Changes to a minibinder against a lysozyme inhibitor

The target was a lysozyme inhibitor from Gammaproteobacteria, with this sequence: MKYLSGFLLLLAFSRASWAGCDEVTSQCLVIDGQEERSESCEIAICANMNDYIVDVSLENGGTIFMRQDNQLQLIRVNGKQGIFIRPSPEKRDQTCYAMADKSLTYCLPDAVL

The starting design was a 64-residue minibinder: MKSILEGASLEFIIAVYYNRVKEVLFELKQNPDEENIEYAIEKYELYAEQLKYNIEAYKKRVAQ

Backbone model:
Amino acid sequence: MKYLSGFLLLLAFSRASWAGCDEVTSQCLVIDGQEERSESCEIAICANMNDYIVDVSLENGGTIFMRQDNQLQLIRVNGKQGIFIRPSPEKRDQTCYAMADKSLTYCLPDAVL
Amino acid sequence: MKSILEGASLEFIIAVYYNRVKEVLFELKQNPDEENIEYAIEKYELYAEQLKYNIEAYKKRVAQ
């Protein structure tokens, strides 16, 4: 016997440890100064209502690791401190992370996230 | 090209979109200039619409 309750729905979401992990192979953009290229990349995402992990390995050895919770966001690009970066207007269908000095940016297509 | 959400549970899909909303808000907090506000509103509306759609689907499943 089941009935819908907004309270019960919220409790179910807030108490899940990991809702899951999944991975996909895609094409990621690499922006290095004025040069731009596409590389094959493997994107792994784990998520629940409290924690989110994005872990990306690019074909030529580049990496993104992003972890966030309700308080903090950690971003590493190639193992070093990174930042979330707003994509240029023509790349609004991408989600991008860059090294802190913005010398190197990697972008994932929103369609796979 | 396939999405990580294709075939995923409703719980995972909801968690992903919820966290994508949070990710955009983290960026806005760090850089609250006018262009980033416009970007954040655009992404928030997109992700929140997907979140709402999937929560409604979840509510239907629970109501069975």
């Amino acid at each position: 016997m089941k009935y819908l309750s907004g309270f019960l729905l919220l409790l179910a979401f807030s108490r899940a440890s990991w809702a899951g992990c999944d991975e996909v192979t895609s094409q990621c953009l690499v922006i290095d100064g004025q040069e731009e290229r596409s590389e094959s990349c493997e994107i792994a995402i784990c998520a629940n209502m409290n924690d989110y992990i994005v872990d990306v390995s690019l074909e030529n050895g580049g990496t993104i690791f992003m972890r966030q919770d309700n308080q903090l966001q950690l971003i590493r690009v190639n193992g070093k401190q990174g930042i979330f970066i707003r994509p240029s207007p023509e790349k609004r269908d991408q989600t991008c992370y860059a090294m802190a000095d913005k010398s190197l940016t990697y972008c994932l297509p929103d369609a796979v996230l | 090209m396939k999405s990580i959400l294709e075939g995923a549970s409703l719980e995972f899909i909801i968690a992903v979109y919820y966290n994508r909303v949070k990710e955009v808000l983290f960026e806005l907090k760090q850089n609250p200039d006018e262009e980033n506000i416009e970007y954040a509103i655009e992404k928030y509306e997109l992700y929140a619409e997907q979140l709402k759609y999937n929560i409604e689907a979840y509510k239907k499943r629970v109501a069975q």

All structures and all effects on binding were computed predictions, with nothing measured in the lab.

The first mutant combined M1→E, at the tip of the binder's N-terminal loop, with Y39→W in its second helix. M1 had rested on target P109 and V112, and Y39 on target F84, R86, P87 and R92. The pair ranked better and became the working design. E1 only grazed the target, while W39 kept F84, R86 and P87 and let go of R92. Further along the helix, binder K43 and Q50 gained hydrogen bonds to the backbone of target Q94 and D110, respectively. The larger ring may have seated this helix better, though neither change was tested alone.

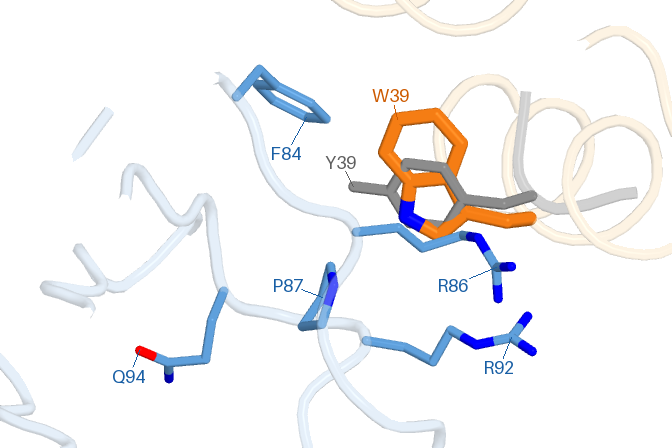
Y39→W beside target F84, R86, P87 and R92, with the old side chain gray, the new one orange and target residues blue. In every panel, a dashed line is a polar contact in that particular model; the text follows the consensus of the predictions, so the two can differ.

Y47→L replaced a second-helix tyrosine that only brushed target T95 and D110. The ranking hardly moved, and the working design stayed as it was. Leucine found no lasting contact, although binder Q50 now leaned on target D110. The tyrosine had probably been contributing little at this edge of the interface.

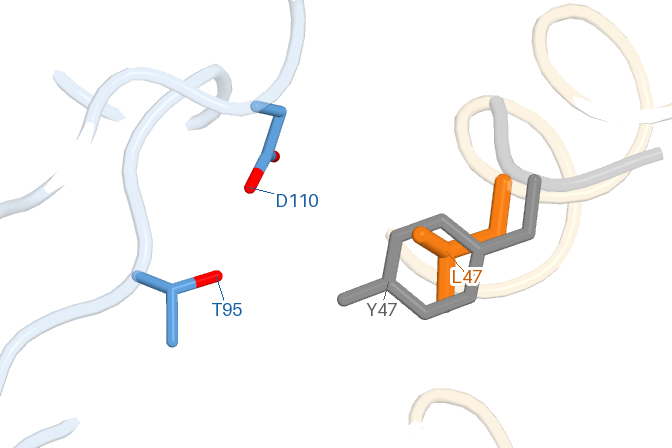
Y47→L near target T95 and D110.

In the first helix, A15→I was paired with N19→H. A15 had sat against target A47 and N48, while N19 hydrogen-bonded to the backbone of target N48, touched Y52 and bonded to Q68 through its own backbone. This mutant was expected to be a weaker binder. Both new residues kept those partners and the histidine added target D51, but binder F12 lost target C21, D22 and I45. Extra bulk may have nudged the helix enough to unseat that phenylalanine.

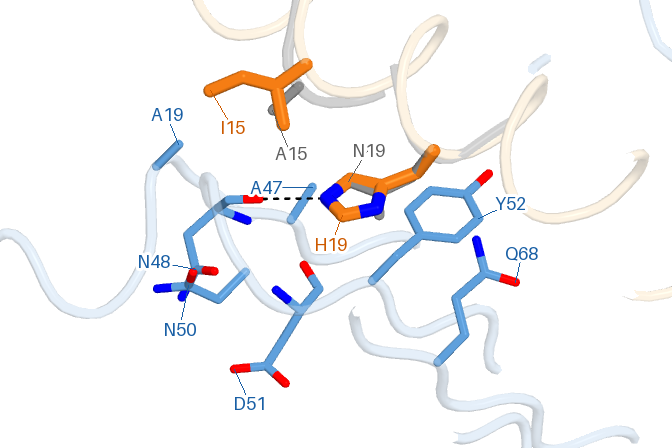
A15→I and N19→H among target A47, N48, D51, Y52 and Q68.

I4→R and F12→S made two hydrophobic binder residues polar. I4, in the loop, had nestled among target D22, E23, V24, I45 and L113, with a backbone hydrogen bond to V112. F12, in the first helix, had covered target G20 to D22 and I45 to A47. The mutant ranked worse. R4 merely skimmed target A111 and L113, the backbone bond was gone, and S12 scarcely reached G20. The likely cost was the loss of nonpolar cover over these target strands, which neither a charged side chain nor a very small one could supply.

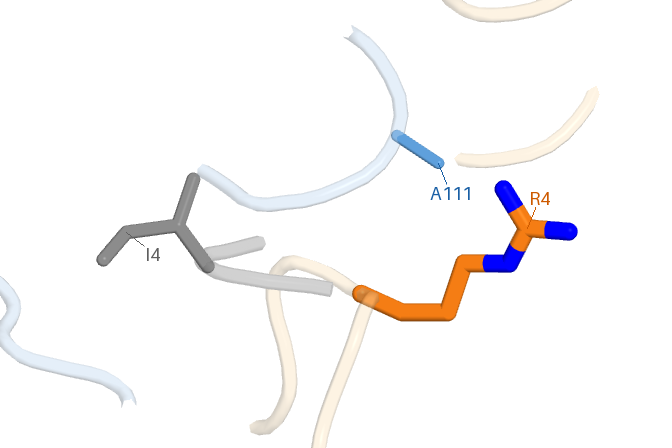
I4→R near target A111, with the old binder laid onto the new pose.

Another mutant joined A15→V to K43→S. Binder A15 had touched target A47 and N48, and K43 had reached from the second helix to form a salt bridge with target D110 and hydrogen bonds to the backbone of R92 and Q94. The prediction was for a weaker binder. Valine kept alanine's partners, but serine made no stable contact, binder L46 and Q50 came away from target D110, and binder F12 lost target A47. Serine was presumably too short to replace the lysine's tether, though the branched valine may have shared the blame.

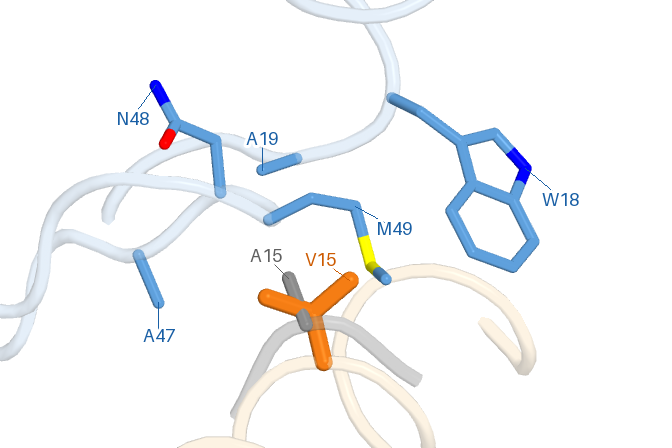
A15→V beside target A47, N48 and M49.

F12→I was tried with Y47→H, exchanging the ring that lay over target G20 to D22 and I45 to A47 along with the tyrosine at the fringe of target T95 and D110. This one ranked far worse. I12 held only target G20, H47 made no lasting contact, and binder I4 slipped off target D22 and L113. Since position 47 had already tolerated leucine, I12 was the likelier culprit: a short, branched side chain cannot spread across a strand surface as a flat ring does.

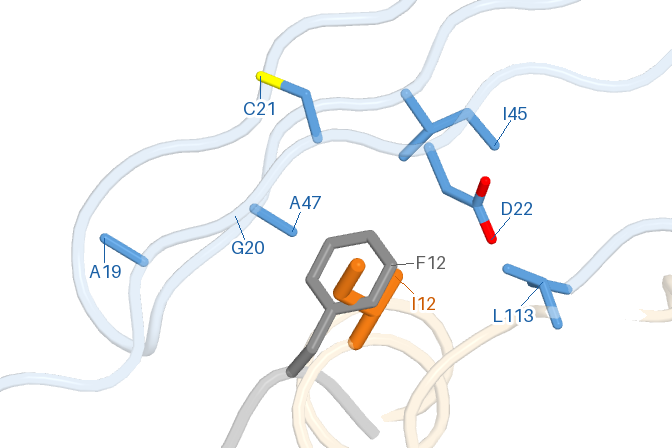
F12→I against target G20, C21, D22, I45 and A47.

E27→F changed a first-helix glutamate whose only partner had been target F84. The result was expected to be a stronger binder, and it became the working design. F27 lay against target F84, I85 and R86, and binder E23 picked up target M66, although the second-helix contacts gained in the first mutant dropped away. The ring probably offered this partly hydrophobic patch more nonpolar surface than the carboxylate had.

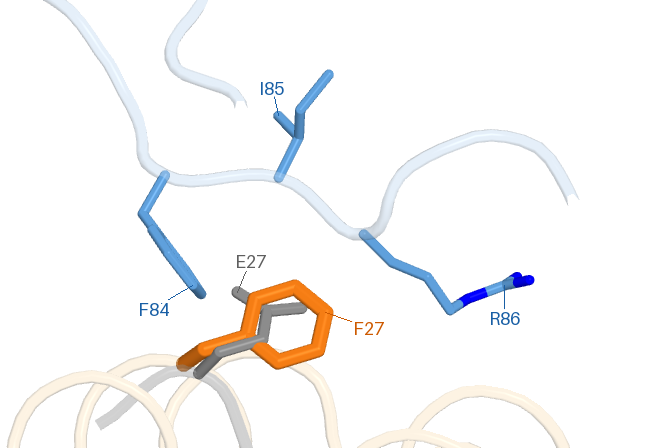
E27→F beside target F84, I85 and R86.

One helical turn back, E23→Q removed the charge from a binder residue that touched target M66, F84 and Y97 and hydrogen-bonded to Y97. It ranked about level with the working design and was not kept. Glutamine preserved the bond to Y97 but lost M66, and binder R20 traded its links to target T95 and D110 for one to the backbone of L113. Hydrogen bonding seemed to matter more than charge at position 23.

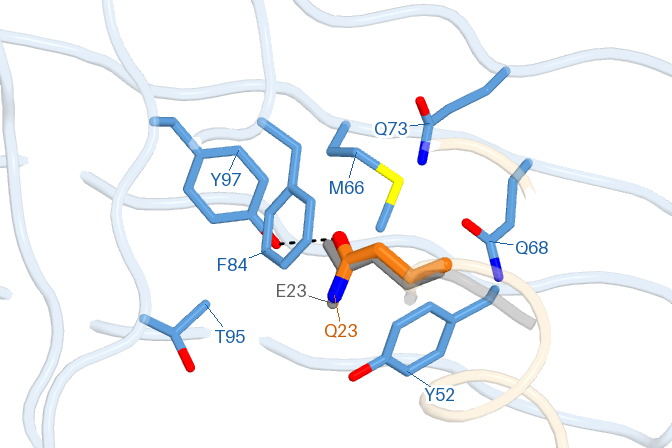
E23→Q among target M66, F84 and Y97.

R20→V, also in the first helix, came with the reversion F27→E. R20 had formed a salt bridge with target D110, hydrogen-bonded to T95 and touched L113, while F27 covered target F84 to R86. Predicted binding was essentially unchanged, so the working design stood. V20 touched target Y52, and E27 kept only F84. New contacts, from binder S3 to the backbone of target V112 and from binder E11 and F12 to target A19, may have compensated, but they did not fully explain why giving up so much cost so little.

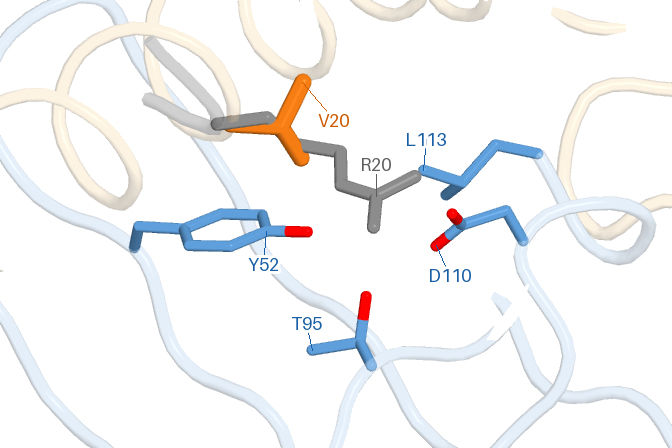
R20→V near target Y52, T95, D110 and L113.

F12→L, made alone, altered the ring then resting on target G20, D22, I45 and A47. It ranked worse. Leucine touched target A19, G20, C21 and A47 but missed D22 and I45, and binder R20 lost its salt bridge. Taken with the serine and isoleucine mutants, this suggested that the site favored the breadth of an aromatic ring, and that hydrophobicity alone was not enough.

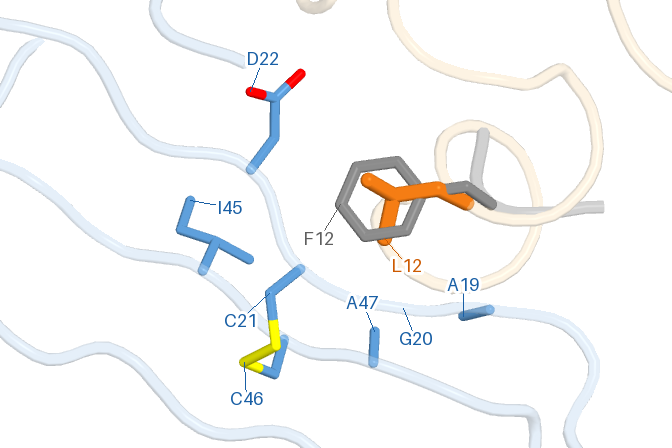
F12→L over target A19 to D22 and I45 to A47.

Back in the binder's loop, L5→P replaced a leucine that leaned on target L113. The mutant was expected to bind more weakly. Proline had no consistent target contact, and neighboring binder I4 lost target I45. Because proline restricts the backbone and lacks an amide hydrogen, it may have distorted the loop as well as removing a hydrophobic contact.

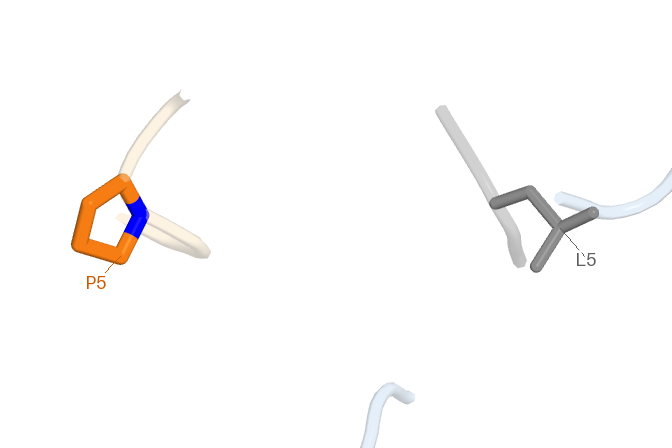
L5→P, with the old binder laid onto the new pose.

A15→Q and E23→L went in together. Binder A15 had faced target A47 and N48, and binder E23 had contacted target M66 and F84 while hydrogen-bonding to Y97. The combination ranked worse. Q15 added target M49, but L23 retained only F84, and binder F27 lost target I85. Losing the hydrogen bond was a plausible cause, although crowding at position 15 could not be excluded.

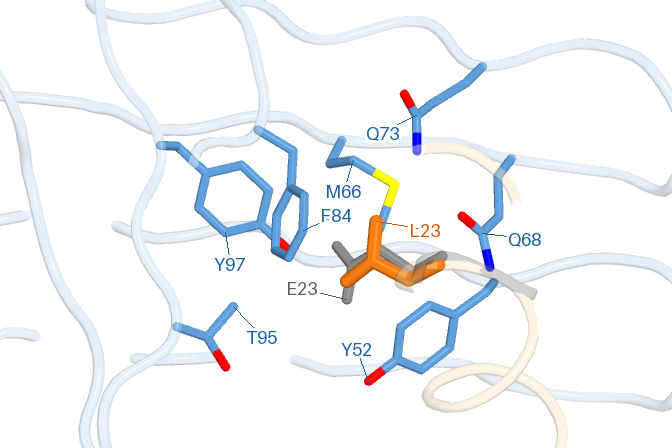
E23→L among target M66, F84 and Y97.

R20→M and F27→I put aliphatic side chains in place of the arginine that engaged target T95, D110 and L113 and the ring that covered target F84 to R86. A much weaker binder was predicted. M20 touched target Y52 and L113, I27 reached only F84, and binder E23, between them, no longer lay against target M66, F84 or Y97. Since valine and glutamate had been tolerated at these positions, that wider disturbance seemed a better explanation than the simple absence of arginine and phenylalanine.

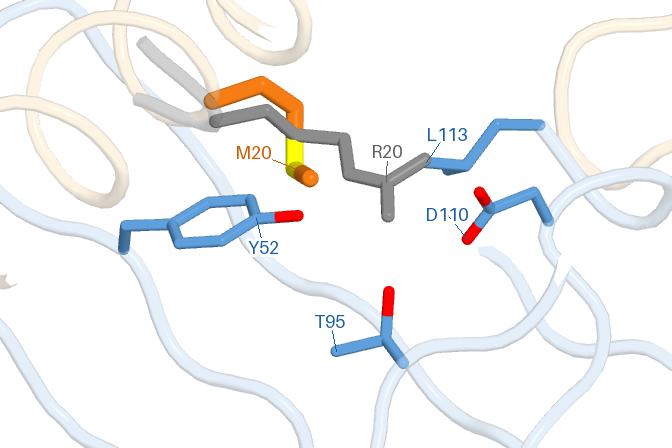
R20→M near target Y52, T95, D110 and L113.

F27→R was coupled with E42→Q in the second helix. F27 had spanned target F84 to R86, and E42 had made a salt bridge with target R92. The mutant ranked worse than the working design. R27 kept only F84, and Q42 touched R92 without the charge pairing. Both changes made the binder more positive near target R86 and R92, which may have been unfavorable.

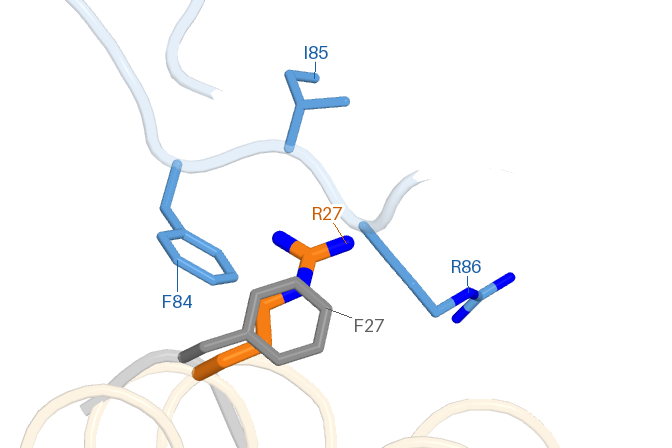
F27→R beside target F84, I85 and R86.

S3→R in the loop accompanied F27→M. Binder S3 had touched target V112, and F27 again started from target F84, I85 and R86. This pair ranked better and was carried forward as the working design. R3 lay along target V112 and L113 and hydrogen-bonded to the backbone of L113, while binder K2 gained a salt bridge to target D22 and a hydrogen bond to the backbone of target E23. M27 touched only F84. The gain plausibly came from a better-anchored loop, with arginine suiting the target's C-terminal end, but the two changes were never separated.

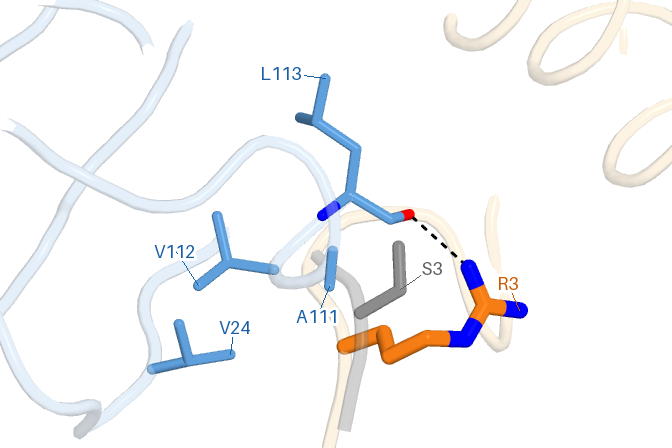
S3→R beside target V24, A111, V112 and L113.

I4→W and F26→Y enlarged two binder side chains. I4 had fitted among target D22 to V24, I45, V112 and L113, and F26, in the first helix, had rested on target Q68 and Q71 to Q73. The mutant ranked far worse. Y26 added hydrogen bonds to the backbone of target D69, Q71 and L72, but W4 lost target D22, E23 and the backbone bond to V112, and binder K2 and R3 also shed contacts. Tryptophan was probably too large for the space and pried the loop loose; the tyrosine's own effect remained unknown.

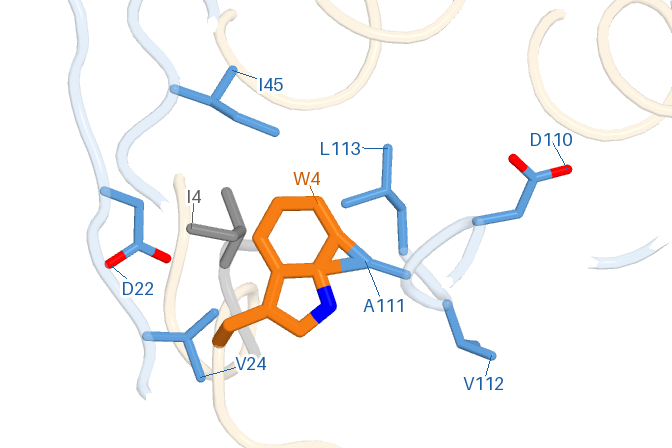
I4→W among target D22, V24, I45, V112 and L113.

R20→Y was combined with E23→G. Binder R20 had touched target Y52 and L113 and bonded to T95 and D110, while binder E23 had engaged target M66, F84 and Y97. This was expected to be a far weaker binder. Y20 kept Y52 and found the backbone of target A111, but the salt bridge and the bond to Y97 were gone, and G23 was almost out of contact. Glycine likely left a gap and may have destabilized the helix, though the bulky tyrosine could also have contributed.

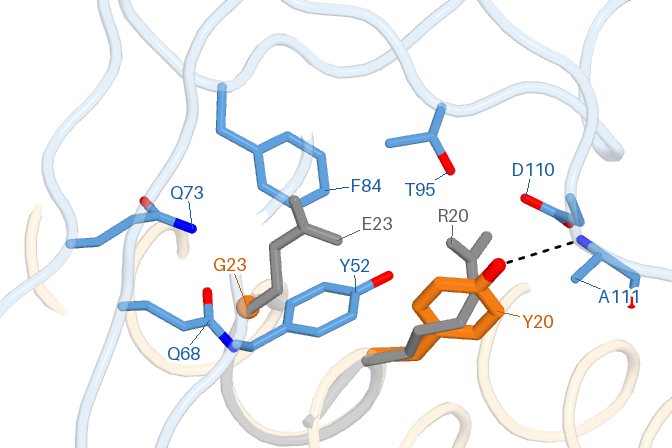
R20→Y and E23→G near target Y52, F84, T95, D110 and A111.

The best design overall carried M1→E, S3→R, E27→M and Y39→W. It ranked far better than the start, and its interface was predicted with confidence. Its sequence was: EKRILEGASLEFIIAVYYNRVKEVLFMLKQNPDEENIEWAIEKYELYAEQLKYNIEAYKKRVAQ

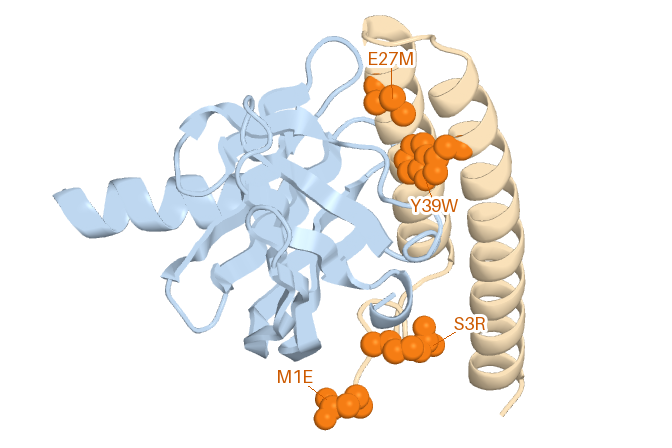
The whole final complex, with the target pale blue, the binder pale orange and side chains that differ from the start as orange spheres.

Taken together, the predictions favored a binder that covered the target strands around G20 to V24 and I45 to A47 with well-fitted hydrophobic side chains: phenylalanine at binder position 12 and isoleucine at 4, with leucine at 5 and arginine at 3 holding the loop against target L113. Along the first helix they favored a small residue at 15 and glutamate or glutamine at 23 to hydrogen-bond with target Y97. Target F84 was well served by phenylalanine or methionine at binder position 27 and tryptophan at 39, and target D110 by lysine at 43. Arginine at 20 also paired with D110, though it was dispensable in one combination.

The clearest things to avoid were losing the ring at binder position 12 and placing proline at 5. With less certainty, because the changes came in pairs, the predictions also disfavored a charged or oversized residue at 4, added bulk at 15, leucine or glycine at 23, a short side chain at 43, and extra positive charge facing target R86 and R92.